# Side-chain requirements of a minibinder against a Nitrospira DUF5615 protein

The site on this DUF5615 domain-containing protein, from an unclassified Nitrospira, posed a problem of mixed chemistry. Nonpolar side chains lay beside polar and acidic ones on a helix, next to a loop carrying proline, threonine and positively charged residues. A binder had to cover the nonpolar surface while accommodating the charges around it.

Target sequence: MKFLLDAHLPRRLCTLLSERGHDAVHTLNLPTRNRTKDSVISQISVLEERVVVSKDSDFVYSHVLQGRPWKLLLIKTGNISAQDLIDLLGRHLSTIERVLQTHTLVEVDRSSVRPVI

Starting minibinder, 91 residues: NKEAEEALRYFKEMLEKAKKSTDPKEAKKFLIKAIIGLIIAQAELSKKEFNKNKDEYIKEIVDVMKLYGSDEEVKEIEKKLYRLFGIEPKQ

Computed backbone of the complex, before any changes:
Amino acid sequence: MKFLLDAHLPRRLCTLLSERGHDAVHTLNLPTRNRTKDSVISQISVLEERVVVSKDSDFVYSHVLQGRPWKLLLIKTGNISAQDLIDLLGRHLSTIERVLQTHTLVEVDRSSVRPVI
Amino acid sequence: NKEAEEALRYFKEMLEKAKKSTDPKEAKKFLIKAIIGLIIAQAELSKKEFNKNKDEYIKEIVDVMKLYGSDEEVKEIEKKLYRLFGIEPKQ
């Protein structure tokens, strides 16, 4: 599965995804790095069919109204250490992958994976 | 503006790298990067400024894709580019 990670997420999360056989790109690896606009992230998502991973719920509105990003994994954990986030996603990755086959908006909090759309 | 100029330069650079590639898989990777440069340029330019040249930008990408892709792949990328940049495809 292909992913595009928001600039605020730990780079080590890309490493986890790659070790599990996924194609993960971090926004900091894009030409405009941390200045990359959300609209650009959303368009790259559509172009390459990459699930956007972000804590920013603003992507929900554009996903619902415009179909951009192509798919969204929304992190709703509140404040969480990079290591705890990596462990959380690592535990749920198989479930997240399965749910994203049939849903375009998926939320993850500290206890659950919730398909939304 | 400076951001738009940098993005268009990146677009041109990635197109040149695609043309010079001897491996179709590498060429296609450079083409995707070129399209990303164009997405960034669109975000930084006015609608009028971007639209002035968008058909030419799309043609440049399609022409390079023709060097490496099947006829079906070329048709699919052309459709995707028009959808992505908000243009009706020419018939």

All structures were modeled, and the effects on binding are estimates that have not been tested experimentally. Each trial was made on the best design so far, called the baseline, and compared with it.

In the starting model, the binder's second helix lay against target Val40, Gln43, Ile44, Leu47 and Glu48, and reached target Lys37. Its first helix met the target loop at Pro31 and Arg35, while its fourth contacted target Gln43, Leu47 and Arg68.

## Contacts with target Leu47 and Arg35

In trial 1, after binder isoleucine 35 was changed to valine, the predicted affinity was higher. Both side chains packed against target Leu47 from the second helix. Valine keeps the branched, nonpolar character of isoleucine with one carbon fewer and may have fitted more easily, although the contacts did not reveal the source of the gain. Val35 entered the baseline.

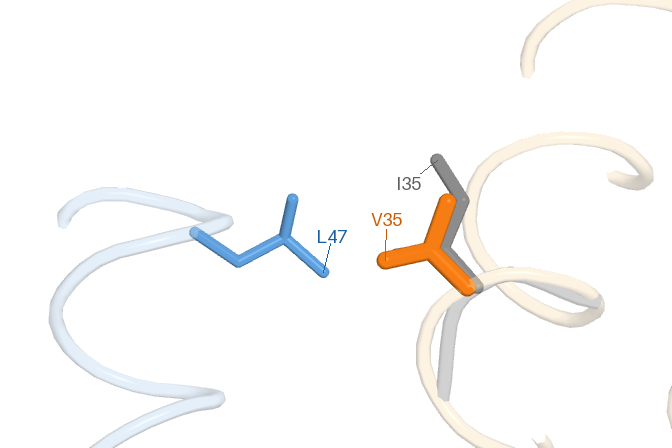
Binder isoleucine 35 to valine beside target Leu47, with the old side chain in gray, the new one in orange and the target in blue. Dashes in these pictures mark polar contacts in a single prediction; the text counts only contacts that most of the models share.

In trial 2, modeled binding strength for the glutamate 3 to aspartate variant seemed level with the baseline. The shorter acid, on the binder's first helix, preserved the salt bridge to target Arg35 and added packing against target Thr32. Elsewhere, binder Ile40 left target Thr32, and hydrogen bonds from binder Gln42 to target Gln43 and from binder Lys80 to the target Leu47 backbone were lost. Either acid apparently sufficed to engage the arginine, and Glu3 was retained.

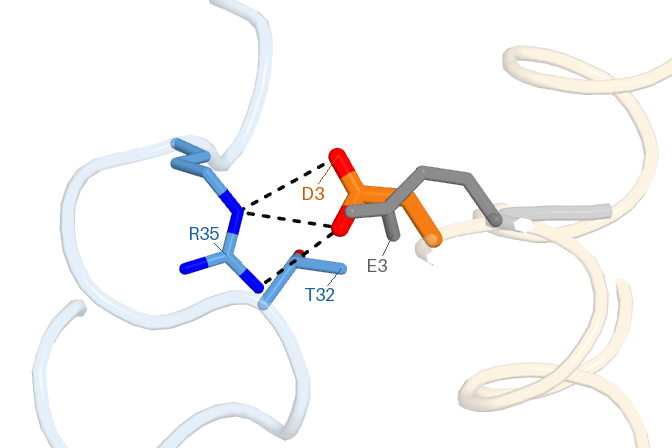
Binder glutamate 3 to aspartate, with target Thr32 and Arg35.

## The fourth helix and positions outside the interface

In trial 3, the model indicated that binder leucine 84 to tyrosine likely diminished binding greatly. From the fourth helix, leucine had packed against target Gln43 and Leu47 and made backbone hydrogen bonds with target Gln43 and Arg68. The tyrosine variant could not be placed reliably on the target, so its contacts were unknown. A large ring bearing a hydroxyl may have been hard to accommodate here, and Leu84 was kept.

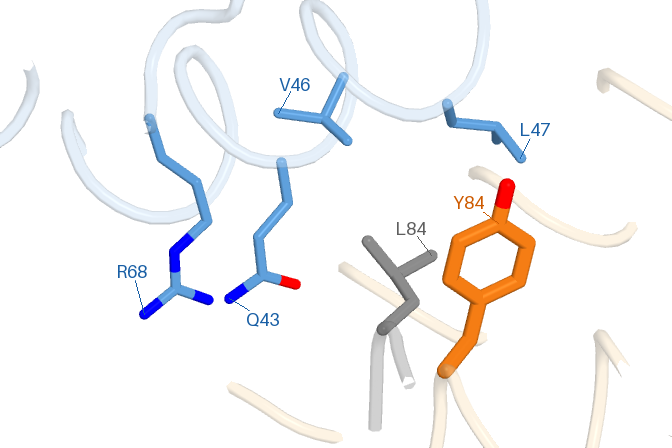
Binder leucine 84 to tyrosine, with target Gln43, Val46, Leu47 and Arg68.

In trial 4, the predicted affinity for binder threonine 22 to lysine was essentially unaltered. Neither residue made a persistent target contact from this loop position, so the added positive charge presumably had nothing to act on. The substitution was not adopted.

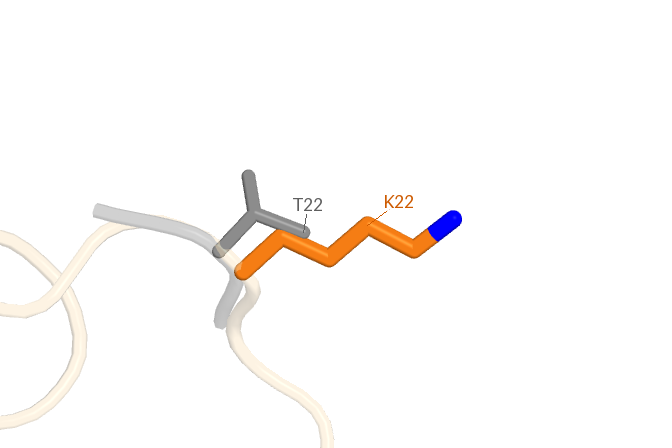
Binder threonine 22 to lysine, with no target residue near enough to be shown.

In trial 5, after binder leucine 84 was changed to methionine, the computed affinity was lower. Methionine only grazed target Leu47 and lacked leucine's contacts with target Gln43 and Arg68. The hydrogen bonds from binder Gln42 and Lys80 also disappeared, although binder Glu3 gained packing on target Thr32 and binder Glu6 formed a salt bridge with target Arg35. The flexible, unbranched chain probably filled this space less well than leucine, which remained in the baseline.

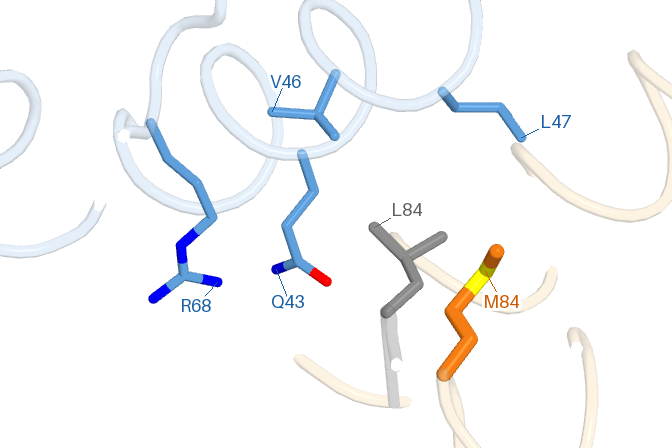
Binder leucine 84 to methionine, with target Gln43, Val46, Leu47 and Arg68.

In trial 6, predicted binding for the leucine 84 to phenylalanine variant seemed weaker than for the baseline. The ring still packed against target Gln43 and Leu47, but the backbone hydrogen bonds at this position were lost, as were those from binder Gln42 and Lys80. A salt bridge from binder Glu6 to target Arg35 again appeared. Together, the substitutions at position 84 suggested that shape mattered as well as hydrophobicity, and leucine was again kept.

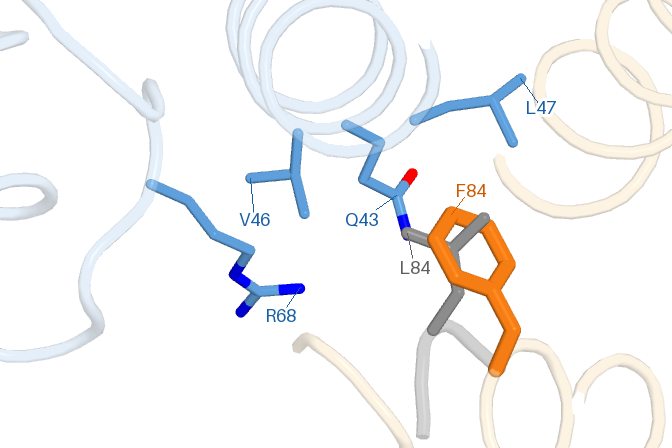
Binder leucine 84 to phenylalanine, with target Gln43, Val46, Leu47 and Arg68.

In trial 7, modeling suggested that binder glutamate 60 to glutamine had little or no effect on binding. This third-helix position had no lasting contact with the target either with or without its charge. The baseline was unchanged.

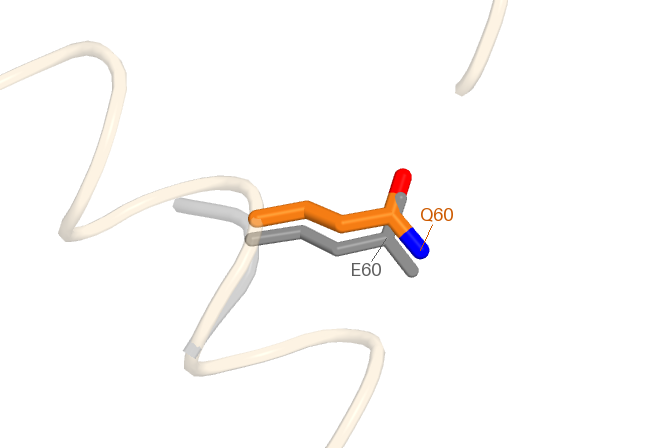
Binder glutamate 60 to glutamine, with no target residue within the view.

## The target loop from Pro31 to Lys37

In trial 8, the expected affinity for binder glutamate 3 to lysine was compromised. The salt bridge to target Arg35 vanished, and lysine found no stable contact in its place. Repulsion between the positive side chains plausibly kept them apart. The substitution was discarded.

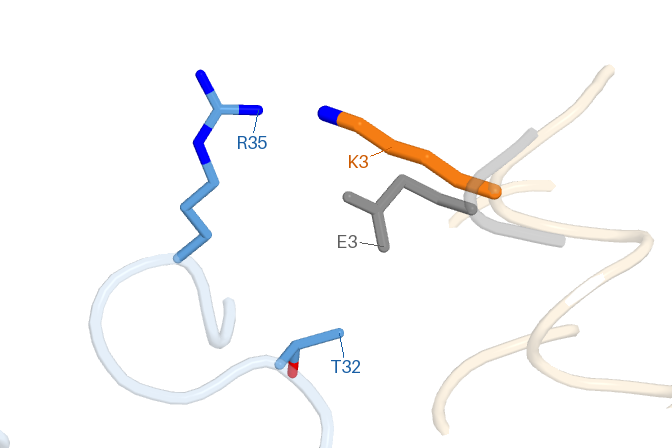
Binder glutamate 3 to lysine, with target Thr32 and Arg35.

In trial 9, after binder glutamate 3 was changed to serine and lysine 90 to arginine, the predicted affinity was lower. Serine, short and uncharged, only brushed target Arg35, and binder Ile40 lost its packing on target Thr32. Position 90, in a loop near the binder's C terminus, had no steady target contact with either residue. The missing salt bridge was the likelier cause, but the substitutions were not tested separately, and neither was kept.

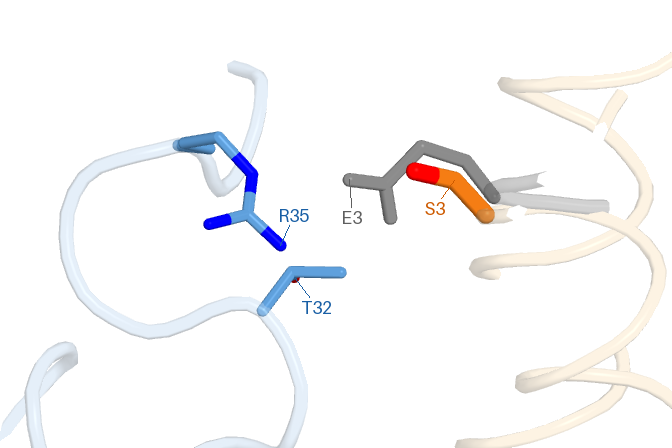
Binder glutamate 3 to serine, with target Thr32 and Arg35.

In trial 10, computed binding for the glutamate 6 to isoleucine variant seemed stronger than for the baseline. Glutamate at this first-helix position had made no consistent contact in the baseline, whereas isoleucine packed against target Pro31. Binder Glu3 also gained packing on target Thr32, and binder Glu44 on target Lys37, while the hydrogen bonds from binder Gln42 and Leu84 to target Gln43 were lost. The proline ring offers a nonpolar surface, and covering it probably outweighed these losses. Ile6 joined Val35 in the baseline.

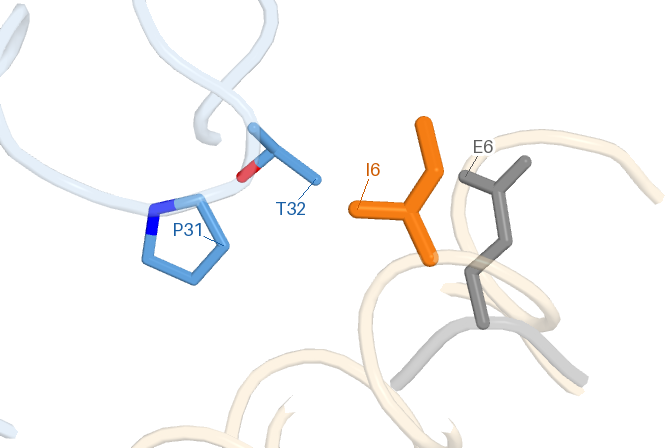
Binder glutamate 6 to isoleucine, with target Pro31 and Thr32.

In trial 11, according to the model, binder glutamate 44 to tyrosine likely diminished binding by a large margin. Glutamate, on the second helix, had both packed against target Lys37 and formed a salt bridge with it. Tyrosine kept the packing and added a hydrogen bond to the target Arg35 backbone, but gave up the charge pair, and binder Ile40 lost contact with target Val40. The new hydrogen bond was apparently a poor exchange for these interactions, and Glu44 stayed.

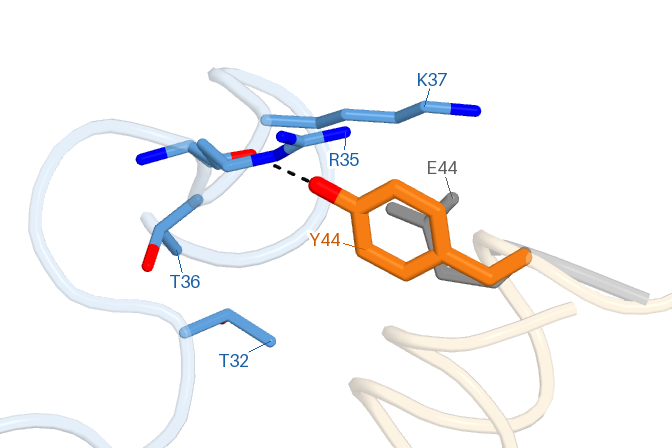
Binder glutamate 44 to tyrosine, with target Thr32, Arg35, Thr36 and Lys37.

In trial 12, the predicted affinity for binder glutamate 3 to valine was severely compromised. Valine still packed on target Thr32 but lost both the packing and the salt bridge with target Arg35. Binder Ile6 also came away from target Pro31. Valine was probably too short to reach the arginine, and its branching close to the backbone, which helices tolerate poorly, may have disturbed the neighboring contact. It was not carried forward.

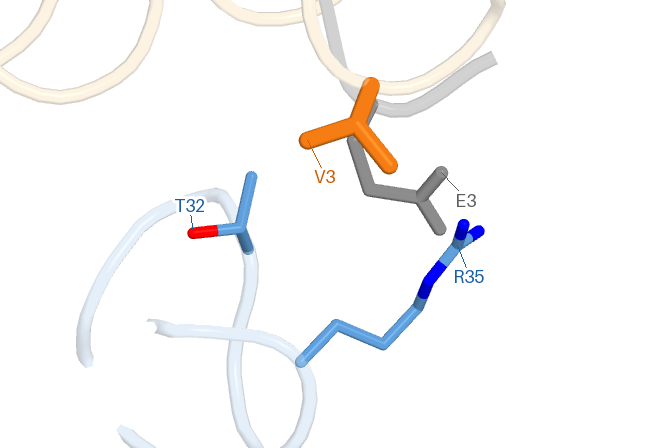
Binder glutamate 3 to valine, with target Thr32 and Arg35.

## The helical surface around target Ile44

In trial 13, after binder isoleucine 36 was changed to arginine, the modeled affinity was lower. Like isoleucine, arginine packed against target Ile44 from the second helix. It also formed a salt bridge with target Glu48, but this brought its charge close to target Arg50. That repulsion, together with a poorer match to the nonpolar surface, may have outweighed the salt bridge. Ile36 was retained.

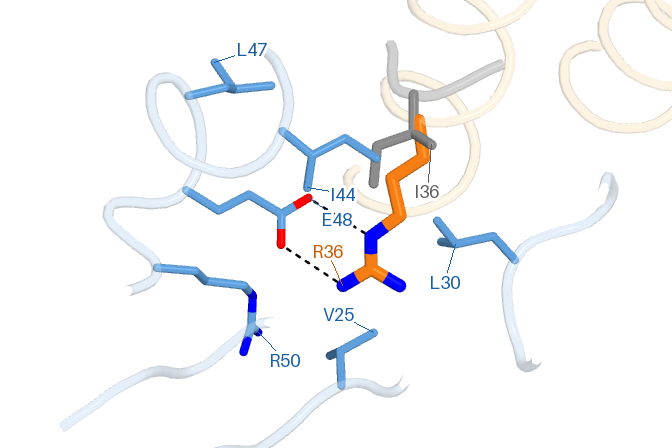
Binder isoleucine 36 to arginine, with nearby target residues including Ile44, Glu48 and Arg50.

In trial 14, predicted binding for the variant combining isoleucine 36 to valine with glutamate 44 to aspartate seemed far weaker than for the baseline. Binder Val36 still packed on target Ile44. Binder Asp44 kept the salt bridge to target Lys37 but no longer packed against it, and binder Ile40 lost target Val40. Shortening both side chains may have loosened the fit of the second helix, although their separate contributions were unresolved. The pair was rejected.

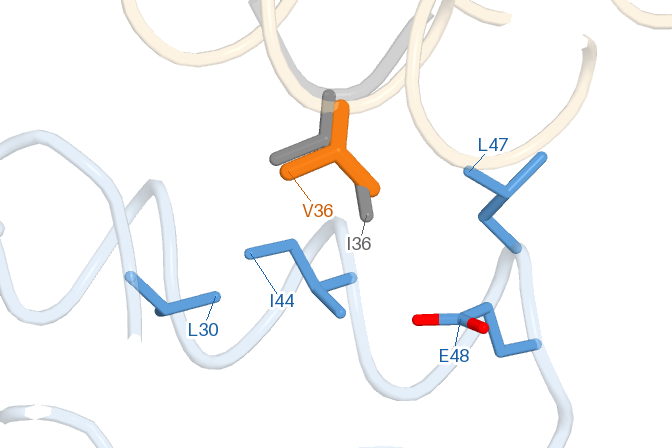
Binder isoleucine 36 to valine, with target Leu30, Ile44, Leu47 and Glu48.

In trial 15, the model suggested that binder isoleucine 36 to methionine, combined with leucine 84 to isoleucine, likely diminished binding. Met36 maintained the contact with target Ile44. Ile84 packed on target Leu47, whereas leucine in this baseline only lightly touched target Gln43 and Leu47. Binder Ile32 gained packing on target Leu47, and binder Arg83 on target Val46. These contacts did not explain the decline, which could not be assigned to either substitution, and neither was adopted.

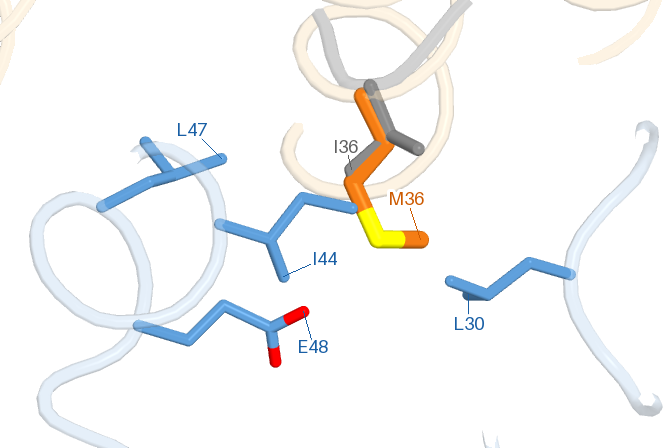
Binder isoleucine 36 to methionine, with target Leu30, Ile44, Leu47 and Glu48.

## The edges of the site at target Arg35 and Glu48

In trial 16, the expected affinity for binder glutamate 3 to leucine, together with aspartate 63 to lysine, was improved. Leucine gave up the salt bridge but packed against both target Thr32 and Arg35. Position 63, on the third helix, had no persistent target contact before or after. Binder Ile32 gained packing on target Leu47, while binder Glu44 lost its packing on target Lys37.

Arginine has a hydrocarbon stem, which leucine could plausibly reach where valine could not. This would fit the whole series at position 3, in which variants that engaged target Arg35 well, by charge or by packing, fared best. A contribution from Lys63 could not be excluded, and both substitutions entered the baseline.

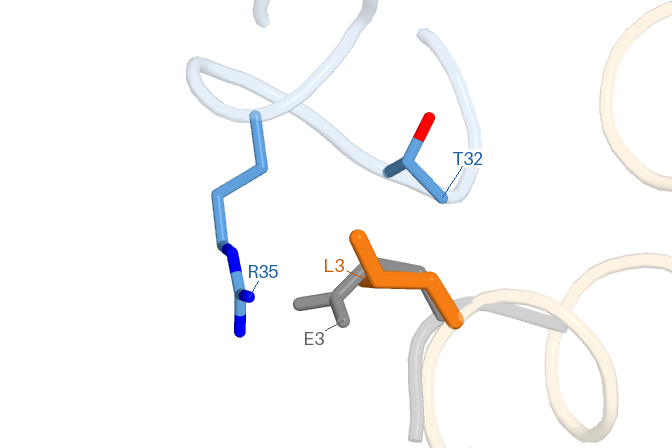
Binder glutamate 3 to leucine, with target Thr32 and Arg35.

In trial 17, after binder isoleucine 32 was changed to serine, the predicted affinity was much lower. Isoleucine had packed against target Leu47 and Glu48 from the second helix, whereas serine made only slight contact with Glu48. Binder Lys80 lost its hydrogen bond to the target Leu47 backbone, and binder Leu84 its packing on that residue. The small polar side chain probably left this patch uncovered and loosened the surrounding contacts. Ile32 was kept.

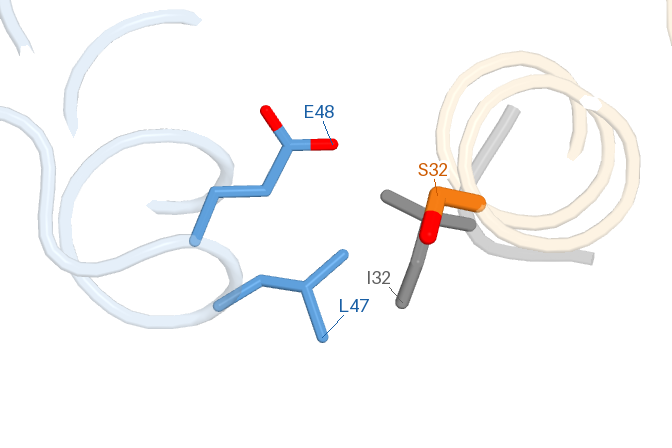
Binder isoleucine 32 to serine, with target Leu47 and Glu48.

## The complete interface

The best design was the trial 16 variant, carrying Leu3, Ile6, Val35 and Lys63. It was predicted to bind far better than the starting design, and its interface was modeled with confidence.

Final sequence: NKLAEIALRYFKEMLEKAKKSTDPKEAKKFLIKAVIGLIIAQAELSKKEFNKNKDEYIKEIVKVMKLYGSDEEVKEIEKKLYRLFGIEPKQ

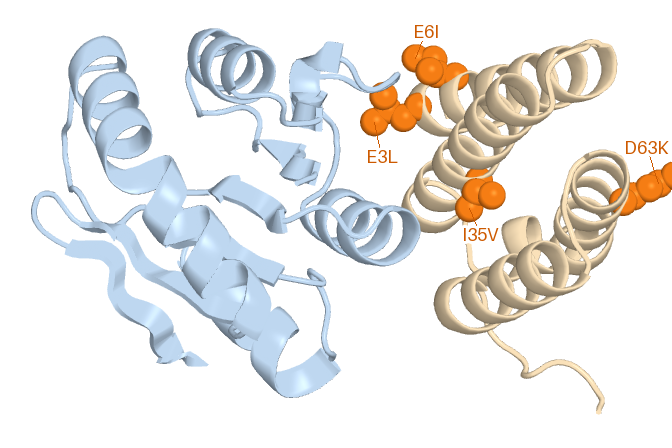
The whole final complex, with the target in pale blue, the binder in pale orange and side chains that differ from the start as orange spheres.

On the target helix, the predictions favored a continuous aliphatic surface. Binder Ile32 and Val35 covered target Leu47, binder Ile36 met target Ile44, and binder Ile39 and Ile40, which were never varied, covered target Val40. From the fourth helix, binder Lys80 bonded to the target Leu47 backbone, Arg83 packed on target Val46 and Leu84 on target Gln43 and Leu47.

Along the target loop, they favored nonpolar cover for Pro31, supplied by binder Ile6 alongside Tyr10 and Ile40. Target Arg35 was best met from binder position 3 by an acid or by leucine, the latter tested only with Lys63. Target Lys37 was best paired with glutamate at binder position 44, beside a backbone hydrogen bond from binder Ala43.

The predictions argued against lysine or short uncharged side chains at binder position 3, serine at 32, arginine at 36, tyrosine at 44, and aromatic rings or methionine at 84. Shortening positions 36 and 44 together was also disfavored. Overall, they favored nonpolar side chains sized to the target surface, with an acid retained opposite target Lys37.